Engineer: The target is a glyoxalase from Comamonadaceae, possibly just one domain of it, and the binder is a 65-residue minibinder.

Target sequence: MTIHAIHHVQLPLGRVAQQAVRDFYNGLLGLLELPHPQRQALRFLAGDQRIDLVPDDSAHPTSPVSHLALEVVGLPGLRNRLLDAGYTLDESRPLPGHLRFYVQDPAGNGLEFLEPDDSQSQTV

Starting binder: MDEIIKMLIELFAELMQFYYEAQESGADSPEDKEFLKELEDLISQLQRFLVKYGKPEFVEFLRAQ

What does the site look like?

Analyst: It centres on a target loop running from Leu32 to Arg39. Nearby are the target's strand residues Arg43, Leu45 and Arg50, and its loop residues His7, Gly47 and Asp48. Every structure and binding effect we discuss is computed, not measured.

Engineer: Take the mutant M16S/R48T. The binder's Met16, in helix 1, rests on the target's Pro35, and its Arg48, in helix 2, grazes the target's His7. What happens to the bound state?

Analyst: It is predicted to be destabilised, so the starting design remains the current lead. The mutant cannot be placed on the target with confidence, which leaves no new contacts to read. Serine may be too small and polar to cover the proline, but either change could be responsible.

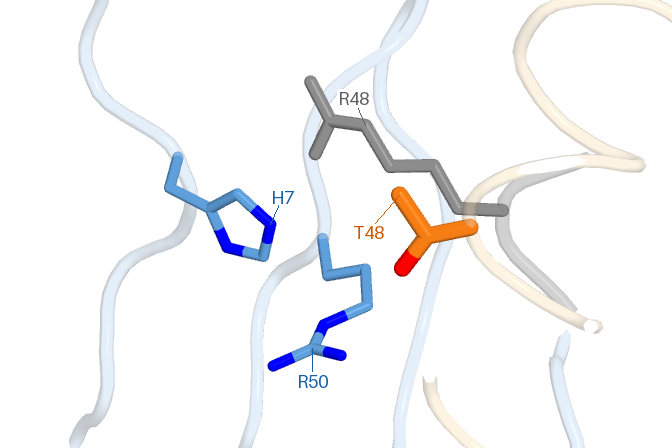
R48T beside the target's His7 and Arg50, with the old side chain gray, the new one orange and target residues blue, as in all the close-ups. Each close-up shows one of several predicted models, with close polar atoms joined by dashes; some don't hold up in repeat predictions, and the text doesn't count them.

Engineer: Phe61, in the binder's helix 3, has no stable contact with the target. Is F61W likely to hurt the interaction?

Analyst: No, it should actually help, and this mutant becomes the current lead. Trp61 lies against the target's Pro35, and the binder's Leu62 gains contact with the target's Leu34. The larger ring probably reaches a nonpolar surface that phenylalanine falls short of.

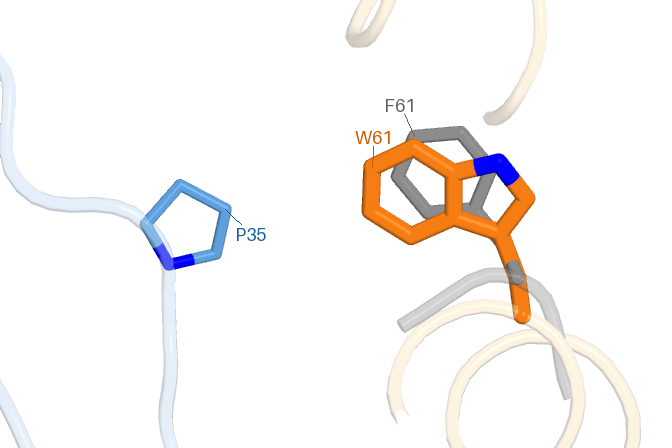
F61W with the target's Pro35.

Engineer: Neither Asp41 nor Ser44, in the binder's helix 2, touches the target consistently. Does D41E/S44D compromise recognition?

Analyst: No, predicted recognition improves, and both changes join the current lead. Asp44 forms a salt bridge with the target's Arg50. The binder's Gln47 now hydrogen-bonds to that arginine too, and its Arg48 settles against the target's His7 and Arg50. An acid facing a basic patch is the plausible reason, since Glu41 makes no lasting contact, though the two changes are not separated.

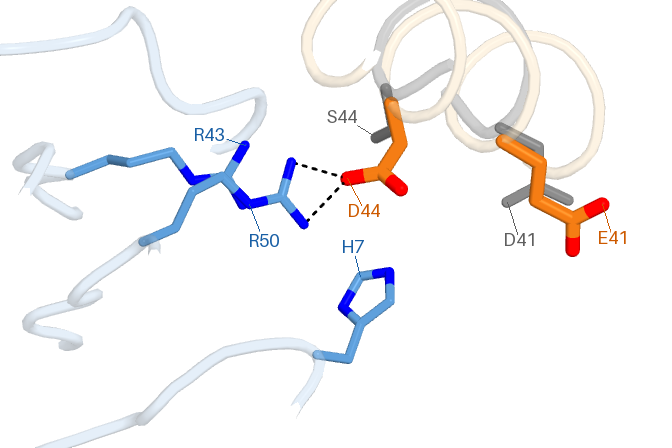
S44D and D41E with the target's His7, Arg43 and Arg50.

Engineer: So the binder's Arg48 now leans on the target's His7 and Arg50, despite sharing the latter's positive charge. How would you characterise the effect of R48K on the bound state?

Analyst: The prediction is a less stable complex, so Arg48 stays. Lysine only brushes His7, and the binder's Gln47 loses its hydrogen bond to Arg50. Arginine's flat guanidinium group can stack against rings and even other arginines, so shape may matter more here than charge.

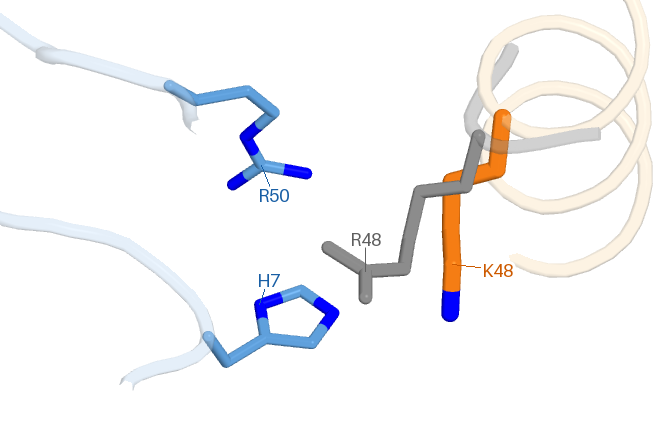
R48K with the target's His7 and Arg50.

Engineer: In the binder's helix 2, Glu40 sits against the target's Pro37, and Val51 against its Leu34, Leu45 and Asp48. Would E40A/V51L hurt the interaction?

Analyst: Yes, it likely hurts a great deal, and neither change is kept. Ala40 falls out of contact, while Leu51 holds both leucines but loses Asp48. Helix 3 also rearranges its contacts: Leu62 picks up the target's Leu32 and Pro35, while Phe58 leaves Leu34 and Arg63 leaves Leu32. Leucine may fit this spot poorly, but this pair alone cannot assign the blame.

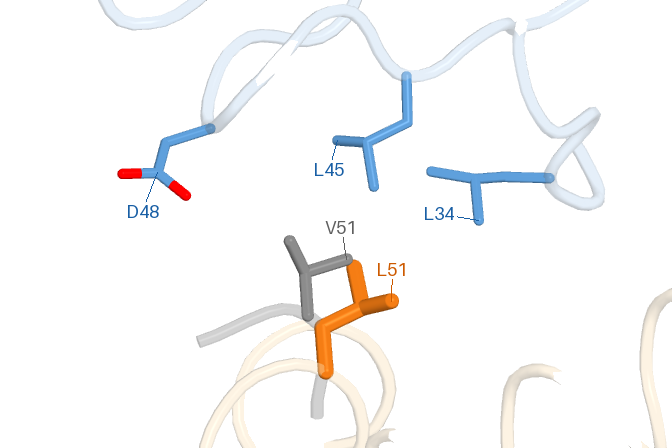
V51L with the target's Leu34, Leu45 and Asp48.

Engineer: Glu24, in the binder's helix 1, forms a salt bridge with the target's Arg39. Does recognition suffer with E24W?

Analyst: Yes, it is predicted to suffer, and Glu24 is retained. Tryptophan finds no stable partner on the target. The likely cost is a charge pair given up with no packing in return.

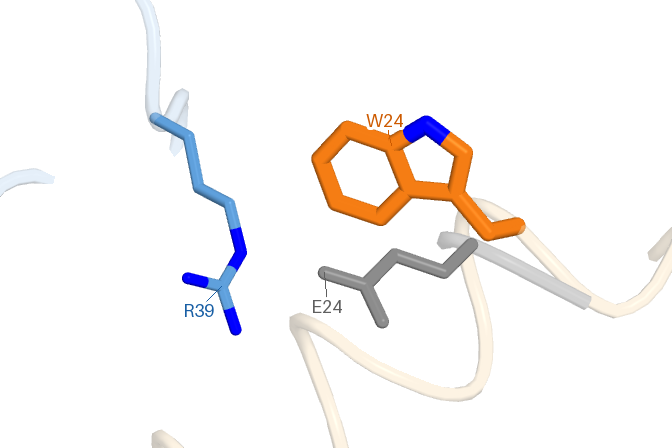
E24W with the target's Arg39.

Engineer: The binder's Leu62, in helix 3, touches the target's Leu34. What does L62V do to the bound state?

Analyst: Its computed stability is about the same, and the current lead stands. Val62 touches the target's Leu32 instead, and the binder's Val51 and Phe58 lose contact with Leu34. This edge of the interface seems to accept either aliphatic side chain, though the contacts don't explain why those losses cost so little.

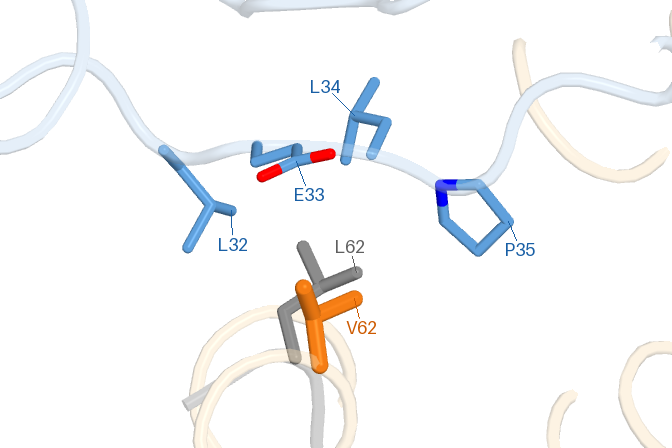
L62V with the target's Leu32, Glu33, Leu34 and Pro35.

Engineer: The binder's Gln23, in helix 1, hydrogen-bonds to the target's Gln38, and its Glu40 rests on Pro37. Is Q23E/E40A likely to harm the interaction?

Analyst: Yes, it probably does, so the pair is dropped. Glu23 only skims Pro37 and Gln38, although Ala40 still reaches Pro37 and the binder's Leu62 gains Pro35. The binder's Asp44 switches from the target's Arg50 to Arg43, and its Gln47 and Arg48 also let go of Arg50. That unravelling may be the cost, but I can't pin it on either change.

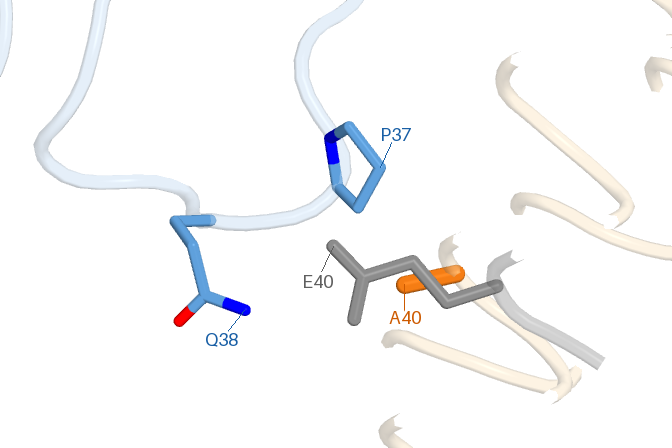
E40A with the target's Pro37 and Gln38.

Engineer: Ala27 lies in a binder loop, with no regular target contact. Does A27P compromise recognition?

Analyst: No, recognition is predicted to be essentially unaffected, and the change is not taken forward. Pro27 makes no lasting contact either. Presumably the loop accommodates the stiffer backbone without disturbing the interface.

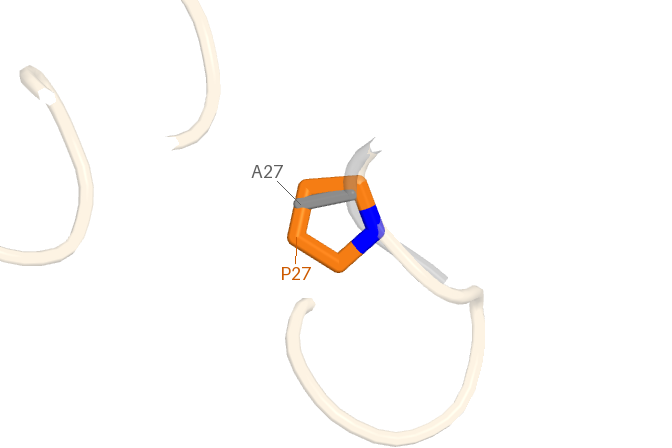
A27P, with no target residue close enough to be drawn.

Engineer: Consider Q23E/R48D. The binder's Gln23 bonds to the target's Gln38, and its Arg48 lies against His7 and the like-charged Arg50. How does the bound state respond?

Analyst: It is modelled as less stable, and the current lead holds. The binder's new Asp48 does form a salt bridge with Arg50, but no longer covers His7, and Glu23 hardly reaches Pro37. The binder's Asp44 again moves to Arg43, Gln47 loses Arg50 and Phe58 loses Leu34. New contacts from its Glu40 to Gln38 and Leu62 to Pro35 apparently don't compensate. An added salt bridge may be worth little if it displaces an existing network, though Q23E could contribute too.

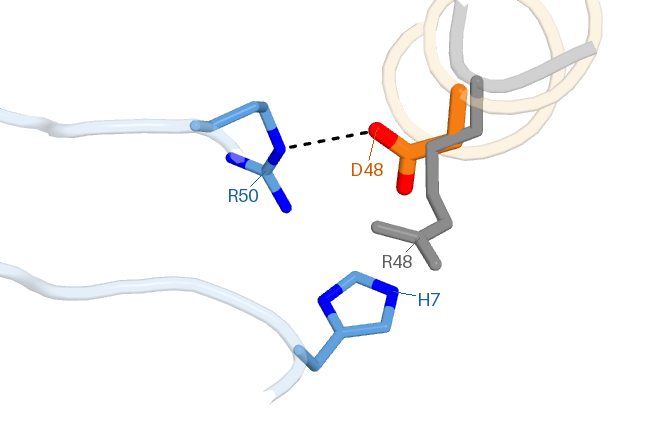
R48D with the target's His7 and Arg50.

Engineer: The binder's Tyr19, in helix 1, lies on the target's Pro37, and its Val51 meets Leu34, Leu45 and Asp48. Would Y19F/V51I hurt the interaction?

Analyst: No, it is expected to help, and both changes enter the current lead. Phe19 keeps the Pro37 contact. Ile51 keeps valine's partners and adds the target's Arg50, while the binder's Lys55 gains a hydrogen bond to the target's Gly47 backbone. Isoleucine extends valine's branched shape by one carbon and may fill the space better, though this mutant doesn't isolate it.

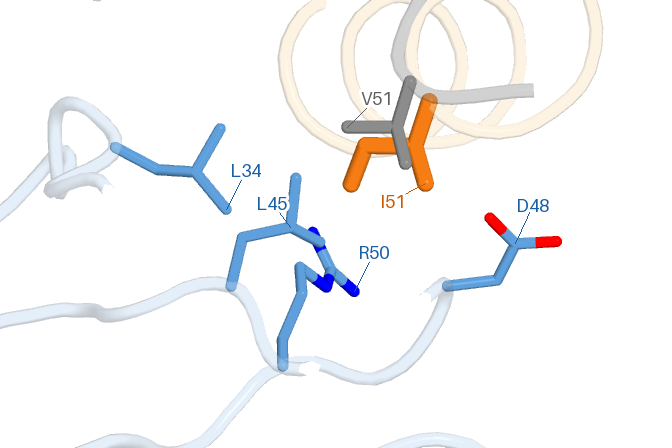
V51I with the target's Leu34, Leu45, Asp48 and Arg50.

Engineer: Lys55, in a binder loop, makes that bond to Gly47 and a salt bridge with the target's Asp48. The binder's Gln23 still bonds to Gln38. Does Q23E/K55R compromise recognition?

Analyst: Yes, predicted recognition is severely compromised, and neither change is adopted. Arg55 keeps both of lysine's interactions, but Glu23 loses touch with the target. The binder's Ile51 comes away from Asp48, and its Phe58 from Leu34. The bulkier arginine may disturb nearby packing, although the contacts hardly account for so large a drop.

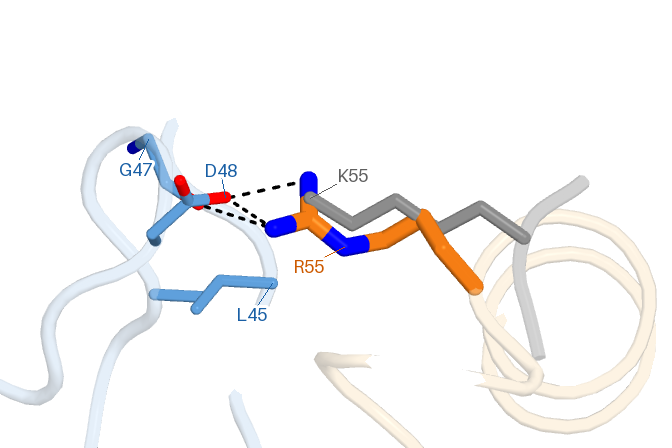
K55R with the target's Leu45, Gly47 and Asp48.

Engineer: And Q23E alone, replacing the binder glutamine that bonds to the target's Gln38? What is the impact on the bound state?

Analyst: It is practically unaltered in the prediction, so the current lead keeps Gln23. Glu23 has no dependable contact, which suggests the hydrogen bond is dispensable. It also points to K55R, alone or in combination, as the source of the previous mutant's loss.

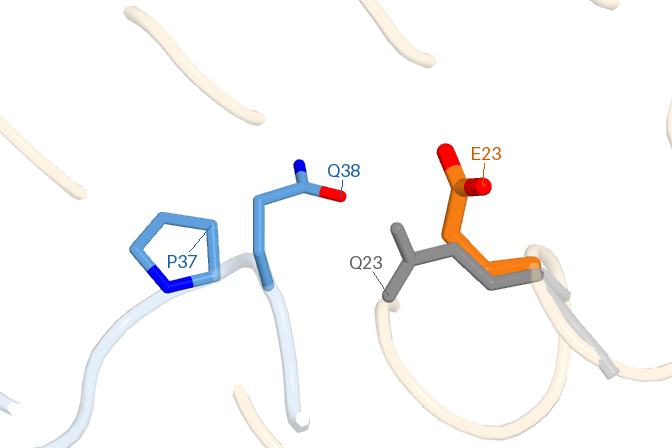
Q23E with the target's Pro37 and Gln38.

Engineer: The binder's Ile51 touches the target's Leu34, Leu45, Asp48 and Arg50. Is I51L likely to hurt the interaction?

Analyst: Yes, it likely hurts badly, and Ile51 stays. Leu51 retains only the two leucines. The binder's Arg48 loses its packing and a hydrogen bond with His7, and its Lys55 loses the bond to Gly47. Leucine is the same size as isoleucine but branches farther from the backbone. Both leucine mutants fare far worse than their valine or isoleucine parents, so this spot appears to want branching at the beta carbon.

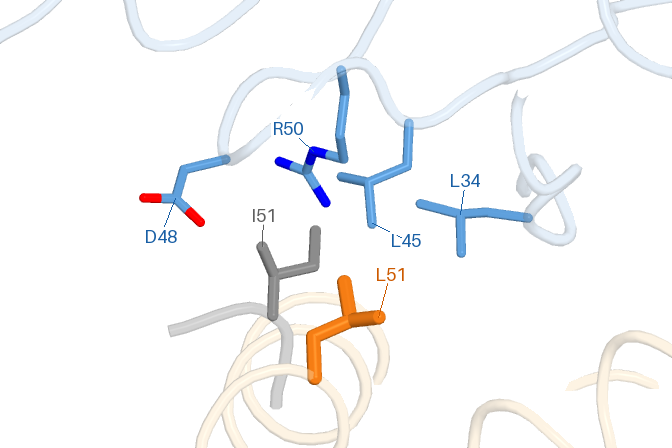
I51L with the target's Leu34, Leu45, Asp48 and Arg50.

Engineer: The binder's Lys55 holds the target's Gly47 and Asp48, and Phe58, in helix 3, rests on the target's Leu34. Is recognition impaired by K55R/F58Y?

Analyst: Yes, computed recognition is impaired, and the pair is set aside. Arg55 again preserves lysine's interactions, while Tyr58 only grazes Leu34 and Pro35. The binder's Met16 gains Pro37, but its Leu62 loses Leu34 and its Ile51 again loses Asp48. That repeated loss casts suspicion on arginine, though tyrosine's hydroxyl may also suit the nonpolar patch poorly.

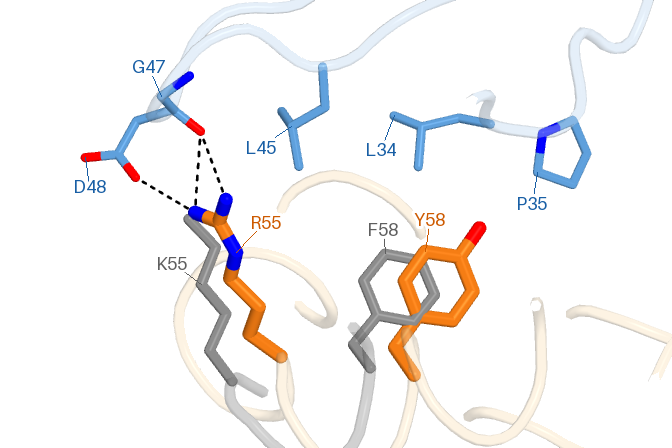
K55R and F58Y with the target's Leu34, Pro35, Leu45, Gly47 and Asp48.

Engineer: The binder's Phe19 lies on the target's Pro37, and its Gln23 bonds to Gln38. How does F19Y/Q23E affect the bound state?

Analyst: It is predicted to be much the same, and the current lead is unchanged. Tyr19 covers Pro37 as phenylalanine does, and Glu23 again makes no firm contact. Since Q23E alone is also neutral, either ring seems to serve at position 19, which suggests V51I supplies the earlier gain.

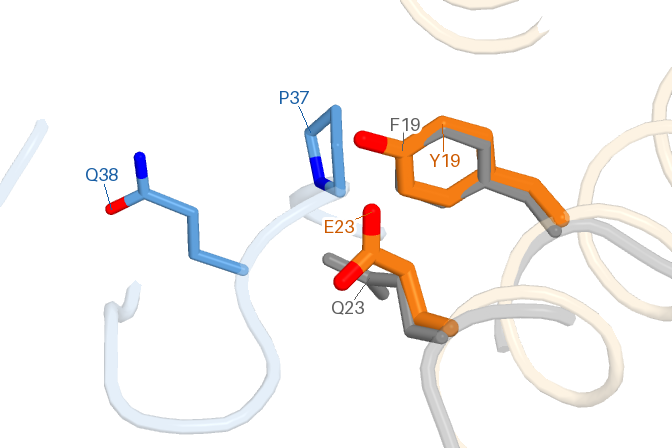
F19Y and Q23E with the target's Pro37 and Gln38.

Engineer: Which design comes out best overall?

Analyst: The one carrying Y19F/D41E/S44D/V51I/F61W. It is predicted to bind far better than the start, with a confidently modelled interface.

Its sequence is: MDEIIKMLIELFAELMQFFYEAQESGADSPEDKEFLKELEELIDQLQRFLIKYGKPEFVEWLRAQ

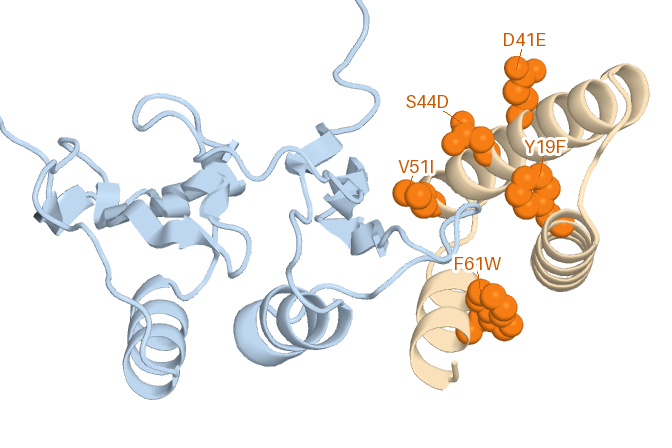
The whole final complex, with the target pale blue, the binder pale orange and side chains that differ from the start as orange spheres.

Engineer: What does this target want from a binder?

Analyst: The predictions favor nonpolar cover along the target's loop. The binder's Phe12 and Met16 lie on Pro35, an aromatic ring at position 19 on Pro37, and Phe58, Val59 and Leu62 over Leu32 and Leu34. Tryptophan is preferred to phenylalanine at 61, although its Pro35 contact does not persist in the final model. The binder's Tyr20 and Gln47 hydrogen-bond to the loop's backbone, but are never varied.

Position 51 is especially sensitive to shape and favors a beta-branched side chain, probably isoleucine above valine. Around this core, the predictions favor acids at binder positions 24 and 44, facing the target's Arg39 and Arg50. They also favor arginine at 48, against the target's His7 and Arg50, and lysine at 55, by its Gly47 and Asp48.

The changes to avoid are leucine at 51, lysine at 48, tryptophan at 24 and probably arginine at 55. Alanine at 40 appears only in pairs that fare worse, so glutamate is the safer choice. Binder positions 23, 27 and 62 look more forgiving, at least for the changes considered.